Client: My target is the bacterial large ribosomal subunit protein uL29: MLISEVRDMSEEELDRQIDEQRETLFNLRFRTAIGQETDTSQFRKTRRNLARMLTIRRERDLLSVDDPQIEEQND

The starting antibody Fv is: VH: EVQLVESGGGLVQPGRSLRLSCAASGFRFYSFAMHWVRQAPGKGLEWVSGISSSGRSIDYADSVKGRFTISRDNAKNSLYLQMNSLRAEDTALYYCAKAEWYEEVGSRAIAYWGQGTLVTVSS VL: DIQMTQSPSSLSASVGDRVTITCRASQSISDFLNWFQHKPGKAPKLLIYGASNLQSGVPSRFSGSGSGTDFTLTISSLQPEDFATYYCQQFESFTRFTFGQGTKLEIK

Predicted starting complex, target first:
């Protein structure tokens, strides 16, 4: 997922996607732990997506009080 | 500060219905999975149901599947449990509970709980 | 379904004792296990997450260990406020949990 796609998400969409990435990572780790085969490429991609989403959310949280132009920068 | 306040418990006859509510505050409710956990008199903790932040992943304990429905309203910061076809064994203190995510280890646990609301199913 | 079995079901101990409570999973679950404390009239309290990680605000006398099927909660020196019922909890998925039967820890 491109960083620009993440920046286009609304606050609610971003939080929903973060939780979905967390669910995916958890289920992959759990399936591996109980001896089921899992896709390591999916794990790496999902971890990378989650990291990008968390970074963007933190940027928005730091600036949401003072600066409405954060939304314009995301475009 | 996380606060979870359950309501809607009471005395009800077997076969009837009851709807529990949980009002959440002090966190971004729409960002977290939520759960119901119950404890019957003299018994241990029993997980009842869970719902993901989006509402797209839902699970039930086998003992309540088909009778109970979990739902959430993210605009109202509220979690619900619709309990149909109630039985005496559903008598319990029902807790609303918030899952916490531990990013550093990729794990989760129920870290915040309400005070509980008592449901008594009796003739 | 994965079943959790706690032992013992109850335990009597004195202040200052070292206490060990165990949980066994019906199949390997790696470190996907949490521990809770529950006192009458209070909400349950998370102690340990991911088998061995201490929750913020929980005293260091509590520790968790184990991986696979066998898990242990240890209280190194029992305090008066530690008399409670203890539960292990495992996952079946992101949204589904199961609790053990509980271990009631009482004053000797």
């Amino acid at each position: 997922m491109l960083i620009s796609e993440v920046r286009d998400m609304s606050e609610e969409e971003l939080d929903r996607q973060i939780d979905e990435q967390r669910e995916t990572l958890f289920n992959l780790r759990f399936r591996t732990a109980i001896g089921q085969e899992t896709d390591t490429s999916q794990f790496r991609k999902t971890r990378r997506n989650l990291a990008r989403m968390l970074t963007i959310r933190r940027e928005r949280d730091l600036l949401s009080v003072d600066d409405p132009q954060i939304e314009e920068q995301n475009d | 500060e996380v606060q979870l306040v359950e309501s809607g418990g009471g005395l009800v006859q077997p076969g009837r219905s009851l709807r529990l509510s949980c009002a959440a505050s002090g966190f971004r409710f729409y960002s977290f999975a939520m759960h119901w956990v119950r404890q019957a008199p003299g018994k241990g903790l029993e997980w009842v149901s869970g719902i993901s932040s989006s509402g797209r992943s839902i699970d039930y304990a086998d003992s309540v599947k088909g009778r109970f429905t979990i739902s959430r309203d993210n605009a109202k910061n509220s979690l619900y449990l619709q309990m149909n076809s109630l039985r005496a064994e559903d008598t319990a203190l029902y807790y609303c509970a918030k899952a916490e995510w531990y990013e550093e280890v990729g794990s989760r646990a129920i870290a915040y709980w309400g005070q509980g609301t008592l449901v008594t199913v009796s003739s | 379904d994965i079943q959790m079995t706690q032992s013992p079901s109850s335990l009597s101990a004195s202040v200052g004792d070292r206490v060990t409570i165990t949980c066994r999973a019906s199949q390997s679950i790696s470190d996907f296990l949490n521990w809770f404390q529950h006192k009458p009239g209070k909400a349950p309290k998370l102690l340990i997450y991911g088998a061995s990680n201490l929750q913020s605000g929980v005293p260091s006398r509590f520790s968790g260990s184990g991986s696979g099927t066998d898990f242990t909660l240890t209280i190194s020196s029992l305090q008066p406020e530690d008399f409670a019922t203890y539960y292990c909890q495992q996952f079946e998925s992101f949204t589904r949990f199961t609790f053990g039967q509980g271990t009631k820890l009482e004053i000797k």

Where do they meet?

Consultant: On a helical surface of the target. The heavy chain faces acidic D15, D19, E20 and E23, along with R22, and both chains gather around F26 and R29. Binder residues are marked heavy or light, unmarked ones are the target's, and numbering runs sequentially along each chain. All structures and outcomes here are computed, not measured.

Client: Light F91, in CDR-L3, rests against F26. Where does light F91H land relative to the start?

Consultant: On par, by prediction, so it is not kept. Histidine still meets F26, suggesting that a more polar ring is tolerated.

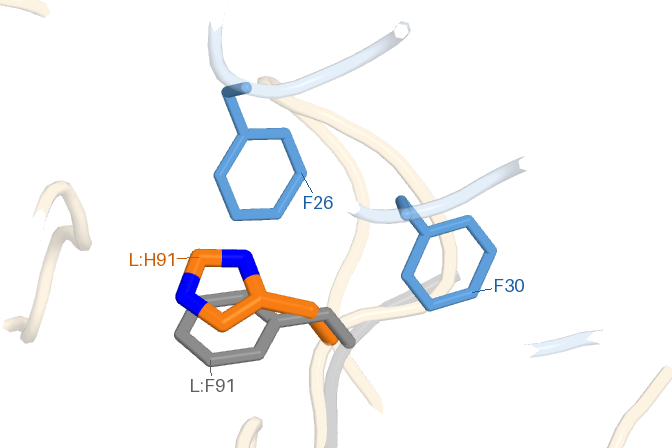
Light F91H near target F26 and F30, with the old side chain gray, the new one orange and target residues blue. Dashes in these pictures mark polar contacts in a single prediction; only those that persist from model to model count as bonds in the text.

Client: Heavy S54 touches R16, while light F94 contacts E23 and F26 and makes a backbone hydrogen bond to N27. Would heavy S54Y with light F94L bind less well?

Consultant: Yes, predicted binding is weaker. Tyrosine adds contact with E12, and leucine keeps E23 and F26, but the N27 bond goes. Losing the light-chain ring may matter, though neither substitution is isolated.

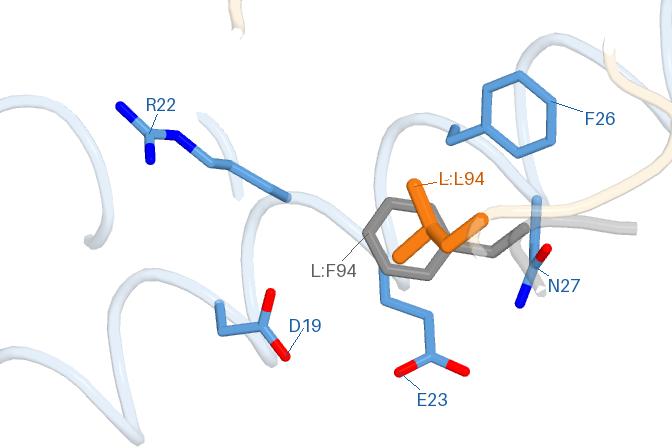
Light F94L with target D19, R22, E23, F26 and N27.

Client: Heavy Y30 lies against E12 and D15, and heavy S107 grazes R29. Does heavy Y30V with heavy S107D disrupt association?

Consultant: Yes, modelled association suffers. No reliable pose emerges, so contacts cannot say whether the lost ring or the added charge is responsible.

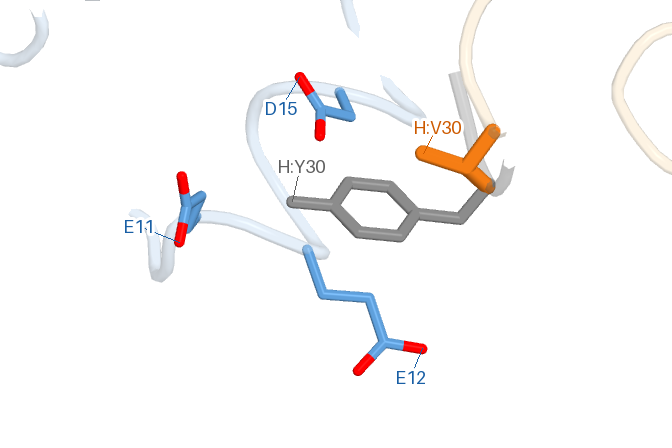
Heavy Y30V with target E11, E12 and D15.

Client: Heavy R108 and light F91 both touch F26. Does heavy R108N with light F91L make the complex less stable?

Consultant: No, computed stability is about the same, and the start stays. Leucine holds F26, asparagine has no lasting contact, and the pose shifts. Apparently light position 91 can do without a ring.

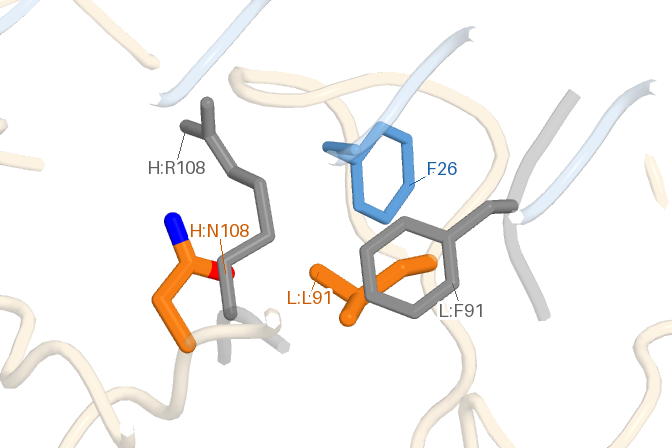
Light F91L and heavy R108N with target F26.

Client: Light S30, in CDR-L1, touches A33, and light S93 brushes F26 and N27. Where does the variant with light S30T and light S93P land?

Consultant: Far below the start in the predictions, with no dependable pose. Proline may constrain the CDR-L3 backbone unfavorably, but the threonine could contribute.

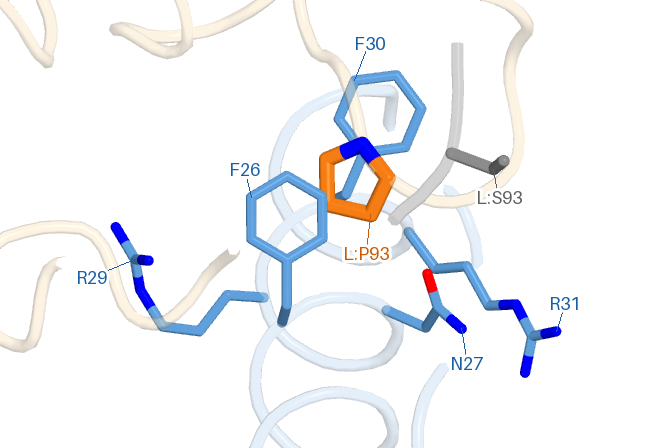
Light S93P laid onto the earlier design's pose, with target F26, N27, R29, F30 and R31.

Client: Heavy E103, in CDR-H3, forms a salt bridge with R22 and touches L54. Would the heavy E103N variant bind less well than the start?

Consultant: Yes, less well by prediction, so the glutamate stays. Asparagine holds neither partner, and the backbone bond from heavy G106 to R29 disappears. The longer, charged glutamate probably helps anchor this loop.

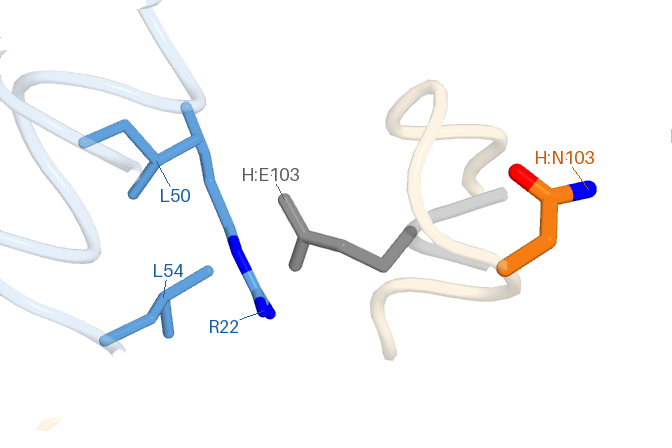
Heavy E103N with target R22, L50 and L54.

Client: Heavy R56, in CDR-H2, pairs with E20 but sits near the like-charged R16. Does heavy R56S disrupt association?

Consultant: No, modelled association is essentially unaffected, and the substitution is not kept. Serine makes no steady contact, so losing an attraction and a repulsion may roughly cancel.

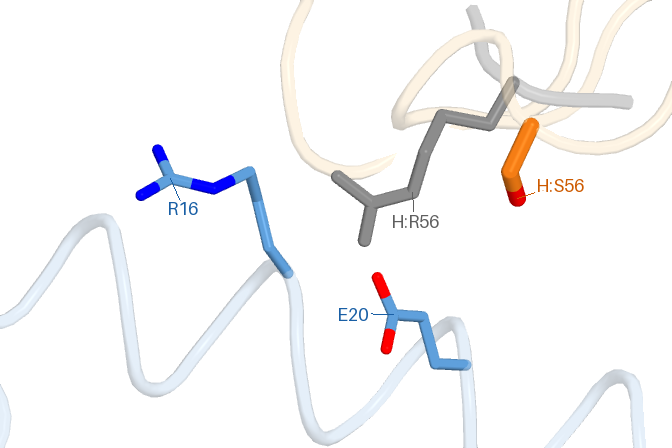
Heavy R56S with target R16 and E20.

Client: Does light F91Q, replacing the ring against F26, make the complex less stable?

Consultant: No, it is predicted to be more stable, and this variant becomes the best design so far. Glutamine still lies against F26, and heavy R108 gains a salt bridge with D19, although some packing elsewhere is lost. The benefit may come indirectly, through neighbors settling differently.

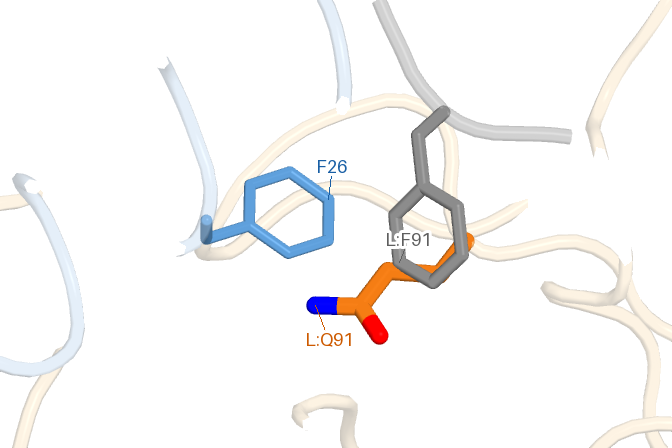
Light F91Q with target F26.

Client: Now light Q91 touches F26, and light F94 spans D19, R22, E23 and F26. Where does light Q91E with light F94M land?

Consultant: Far below the best design so far, with no trustworthy predicted pose. A charge beside F26 and the loss of a broad ring are both plausible causes.

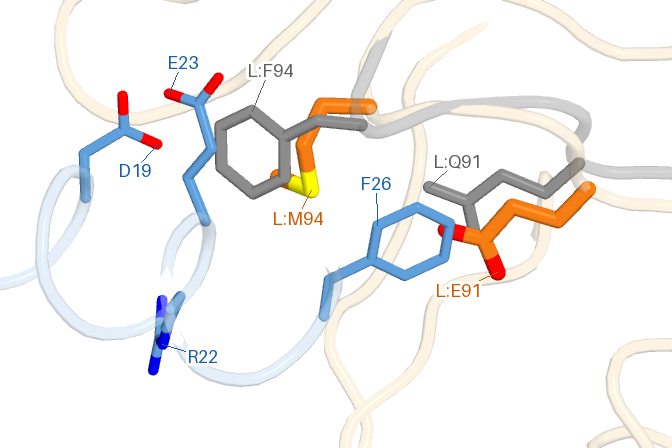
Light F94M and light Q91E with target D19, R22, E23 and F26.

Client: Heavy W101 leans on R22, light F32 covers F26, R29 and F30, and light Q91 meets F26. Would heavy W101D, light F32E and light Q91F together bind less well?

Consultant: Yes, much less well by prediction, and the pose is unresolved. Trading aromatics for acids probably strips away packing, while the third substitution reverses an earlier favorable one.

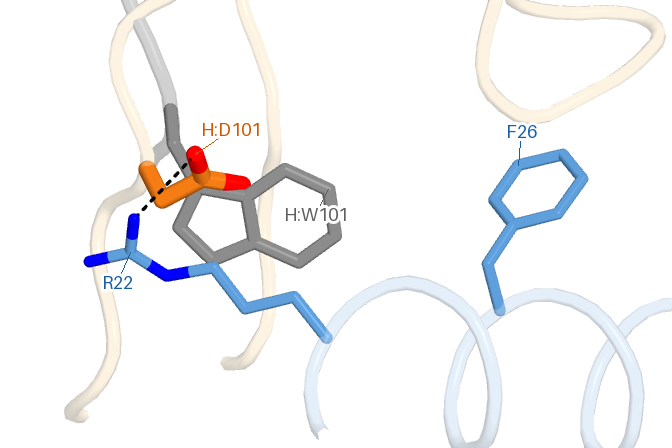
Heavy W101D with target R22 and F26.

Client: Light S93 skims F26, and light F94 lies across D19, R22, E23 and F26. Does light S93G with light F94Y disrupt association?

Consultant: No, association is expected to improve, and both carry forward. Tyrosine keeps the ring's contacts and adds hydrogen bonds to D19, including its backbone, while glycine still only skims F26. The hydroxyl is an attractive explanation, but glycine's flexibility may also help.

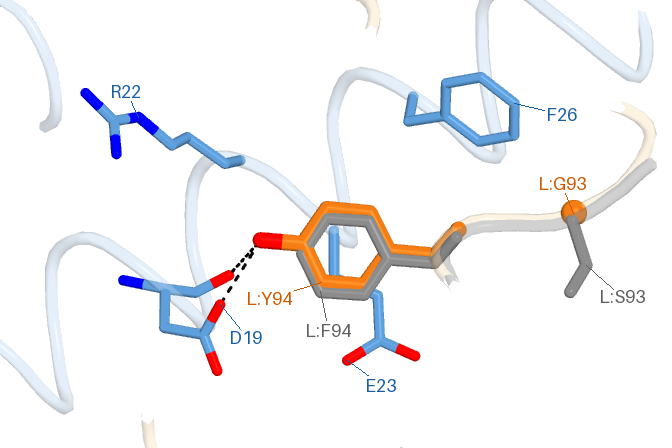
Light F94Y and light S93G with target D19, R22, E23 and F26.

Client: Heavy S52, in CDR-H2, hydrogen-bonds to D19. Does heavy S52T make the complex less stable?

Consultant: No, computed stability hardly changes, and it is not adopted. Threonine only grazes D19, and heavy S54 loses its bond there, but a new salt bridge from heavy R56 to D19 may compensate.

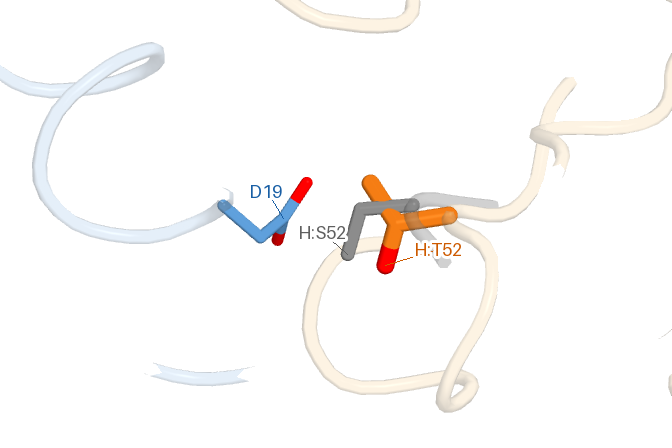
Heavy S52T with target D19.

Client: Heavy R56 now pairs with E20 and E23, while heavy F32 and heavy R108 lack steady contacts. Where does the variant with heavy F32Y, R56S and R108P land?

Consultant: Level with the best design so far, by prediction, so nothing is kept. Proline settles against F26, tyrosine brushes N74, and serine gives up the salt bridges. Gains and losses may offset each other.

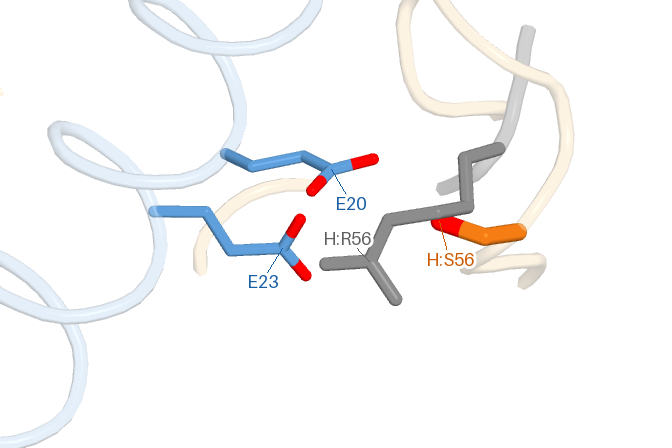
Heavy R56S with target E20 and E23.

Client: Heavy S57 hydrogen-bonds to E23, and heavy V105 just reaches R29. Would heavy S57T with heavy V105T bind less well?

Consultant: No, predicted binding is about equal, and the design stays unchanged. Heavy T57 keeps the bond and adds packing against E23, while heavy T105 makes a backbone hydrogen bond to R29. These extra contacts bring no clear benefit.

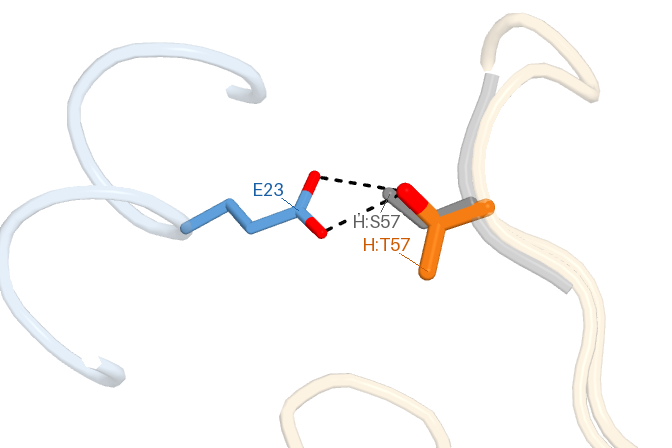
Heavy S57T with target E23.

Client: With heavy S52 bonded to D19, heavy V105 grazing R29 and heavy R108 lacking a steady partner, does combining heavy S52T, V105T and R108P disrupt association?

Consultant: No, modelled association improves, and all three carry forward. Heavy P108 rests on F26, heavy T105 makes its backbone bond to R29, and heavy T52 lightly touches D19 and E23. Each appears earlier in a neutral variant, so the gain seems to depend on the combination, perhaps on having proline while retaining heavy R56.

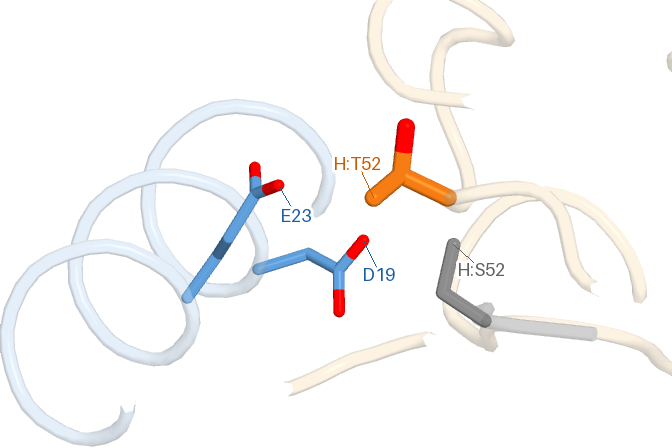
Heavy S52T with target D19 and E23.

Client: Heavy S53 hydrogen-bonds to D19. Light F32 covers F26, R29, F30 and A33, and light Y94 contacts D19, R22, E23, F26 and N27. Do heavy S53R, light F32V and light Y94E together make the complex less stable?

Consultant: Yes, far less stable by prediction, with no convincing pose. Arginine may be too bulky despite its complementary charge, and two rings are lost, one to an acid facing acids. Their shares cannot be separated.

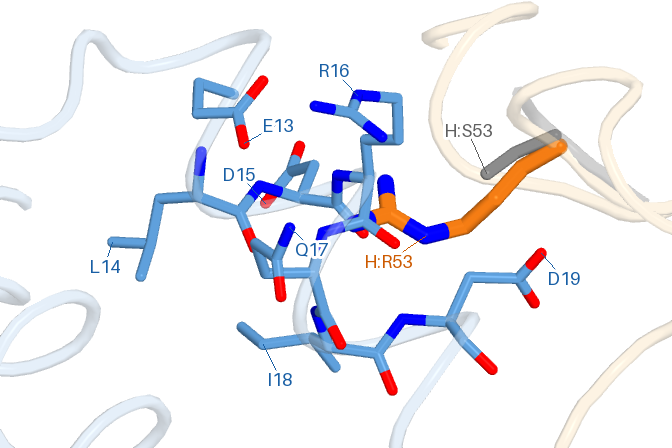
Heavy S53R laid onto the earlier design's pose, with target residues E13 through D19.

Client: Heavy S107 now sits against F26. Where does heavy S107L land?

Consultant: Below the best design so far, as computed. Leucine touches both F26 and R29, but heavy R28 loses its salt bridge with D15. The added bulk may nudge the binder out of position.

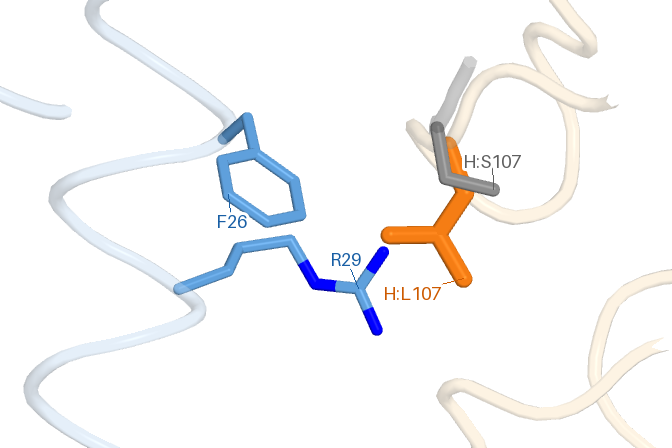
Heavy S107L with target F26 and R29.

Client: Heavy T52 brushes D19 and E23, and heavy P108 rests on F26. Would heavy T52V with heavy P108Y bind less well?

Consultant: Yes, predicted binding is far weaker. Valine grazes D19, and tyrosine hydrogen-bonds to R22 instead of meeting F26. The pose shifts, and CDR-H1 loses contacts with E12 and D15. The large ring may force that movement, though valine could share the blame.

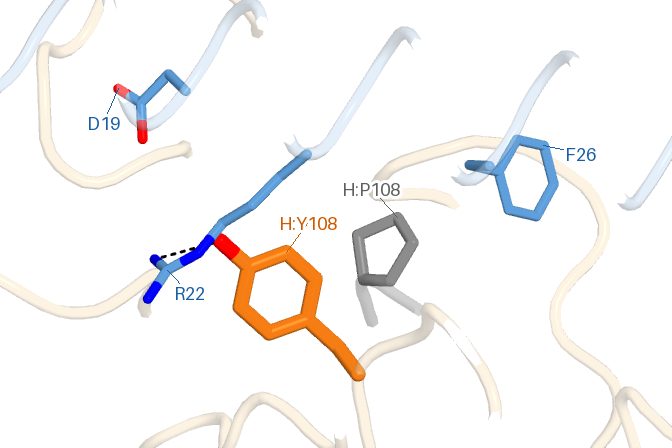
Heavy P108Y with target D19, R22 and F26.

Client: Which design comes out best overall?

Consultant: The one carrying heavy S52T, V105T and R108P with light F91Q, S93G and F94Y: VH: EVQLVESGGGLVQPGRSLRLSCAASGFRFYSFAMHWVRQAPGKGLEWVSGITSSGRSIDYADSVKGRFTISRDNAKNSLYLQMNSLRAEDTALYYCAKAEWYEETGSPAIAYWGQGTLVTVSS VL: DIQMTQSPSSLSASVGDRVTITCRASQSISDFLNWFQHKPGKAPKLLIYGASNLQSGVPSRFSGSGSGTDFTLTISSLQPEDFATYYCQQQEGYTRFTFGQGTKLEIK

It is predicted to bind far better than the start, with moderate confidence in the modelled interface.

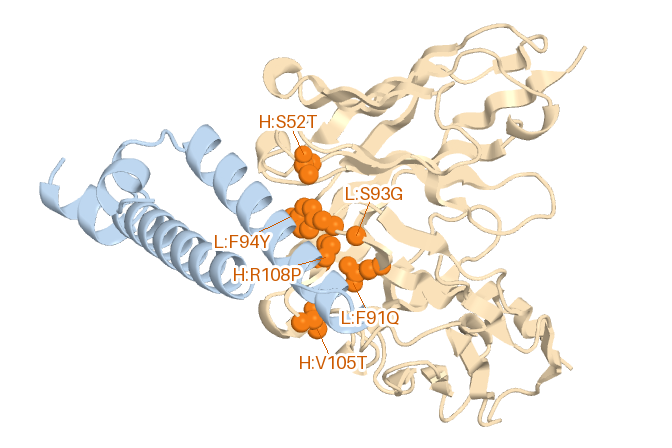
The whole final complex, with the target pale blue, the binder pale orange and side chains that differ from the start as orange spheres.

Client: So what does this target want from a binder?

Consultant: The predictions favor surrounding F26 with aromatics at light 32, light 94 and heavy 101, alongside glutamine at light 91 and compact residues at heavy 107 and 108. Tyrosine at light 94 offers both packing and a hydrogen bond to D19. Around that core, they favor glutamate at heavy 103 for R22, backbone bonds from CDR-H3 to R29, tyrosine at heavy 30 against E12 and D15, and small hydroxyl side chains in CDR-H2 facing the acidic patch.

They disfavor replacing heavy E103 with asparagine or enlarging heavy S107 to leucine. On evidence from combined substitutions only, they also argue against exchanging the aromatics at heavy 30, heavy 101, light 32 and light 94 for acids or smaller residues, placing proline at light 93, or putting arginine at heavy 53 or tyrosine at heavy 108.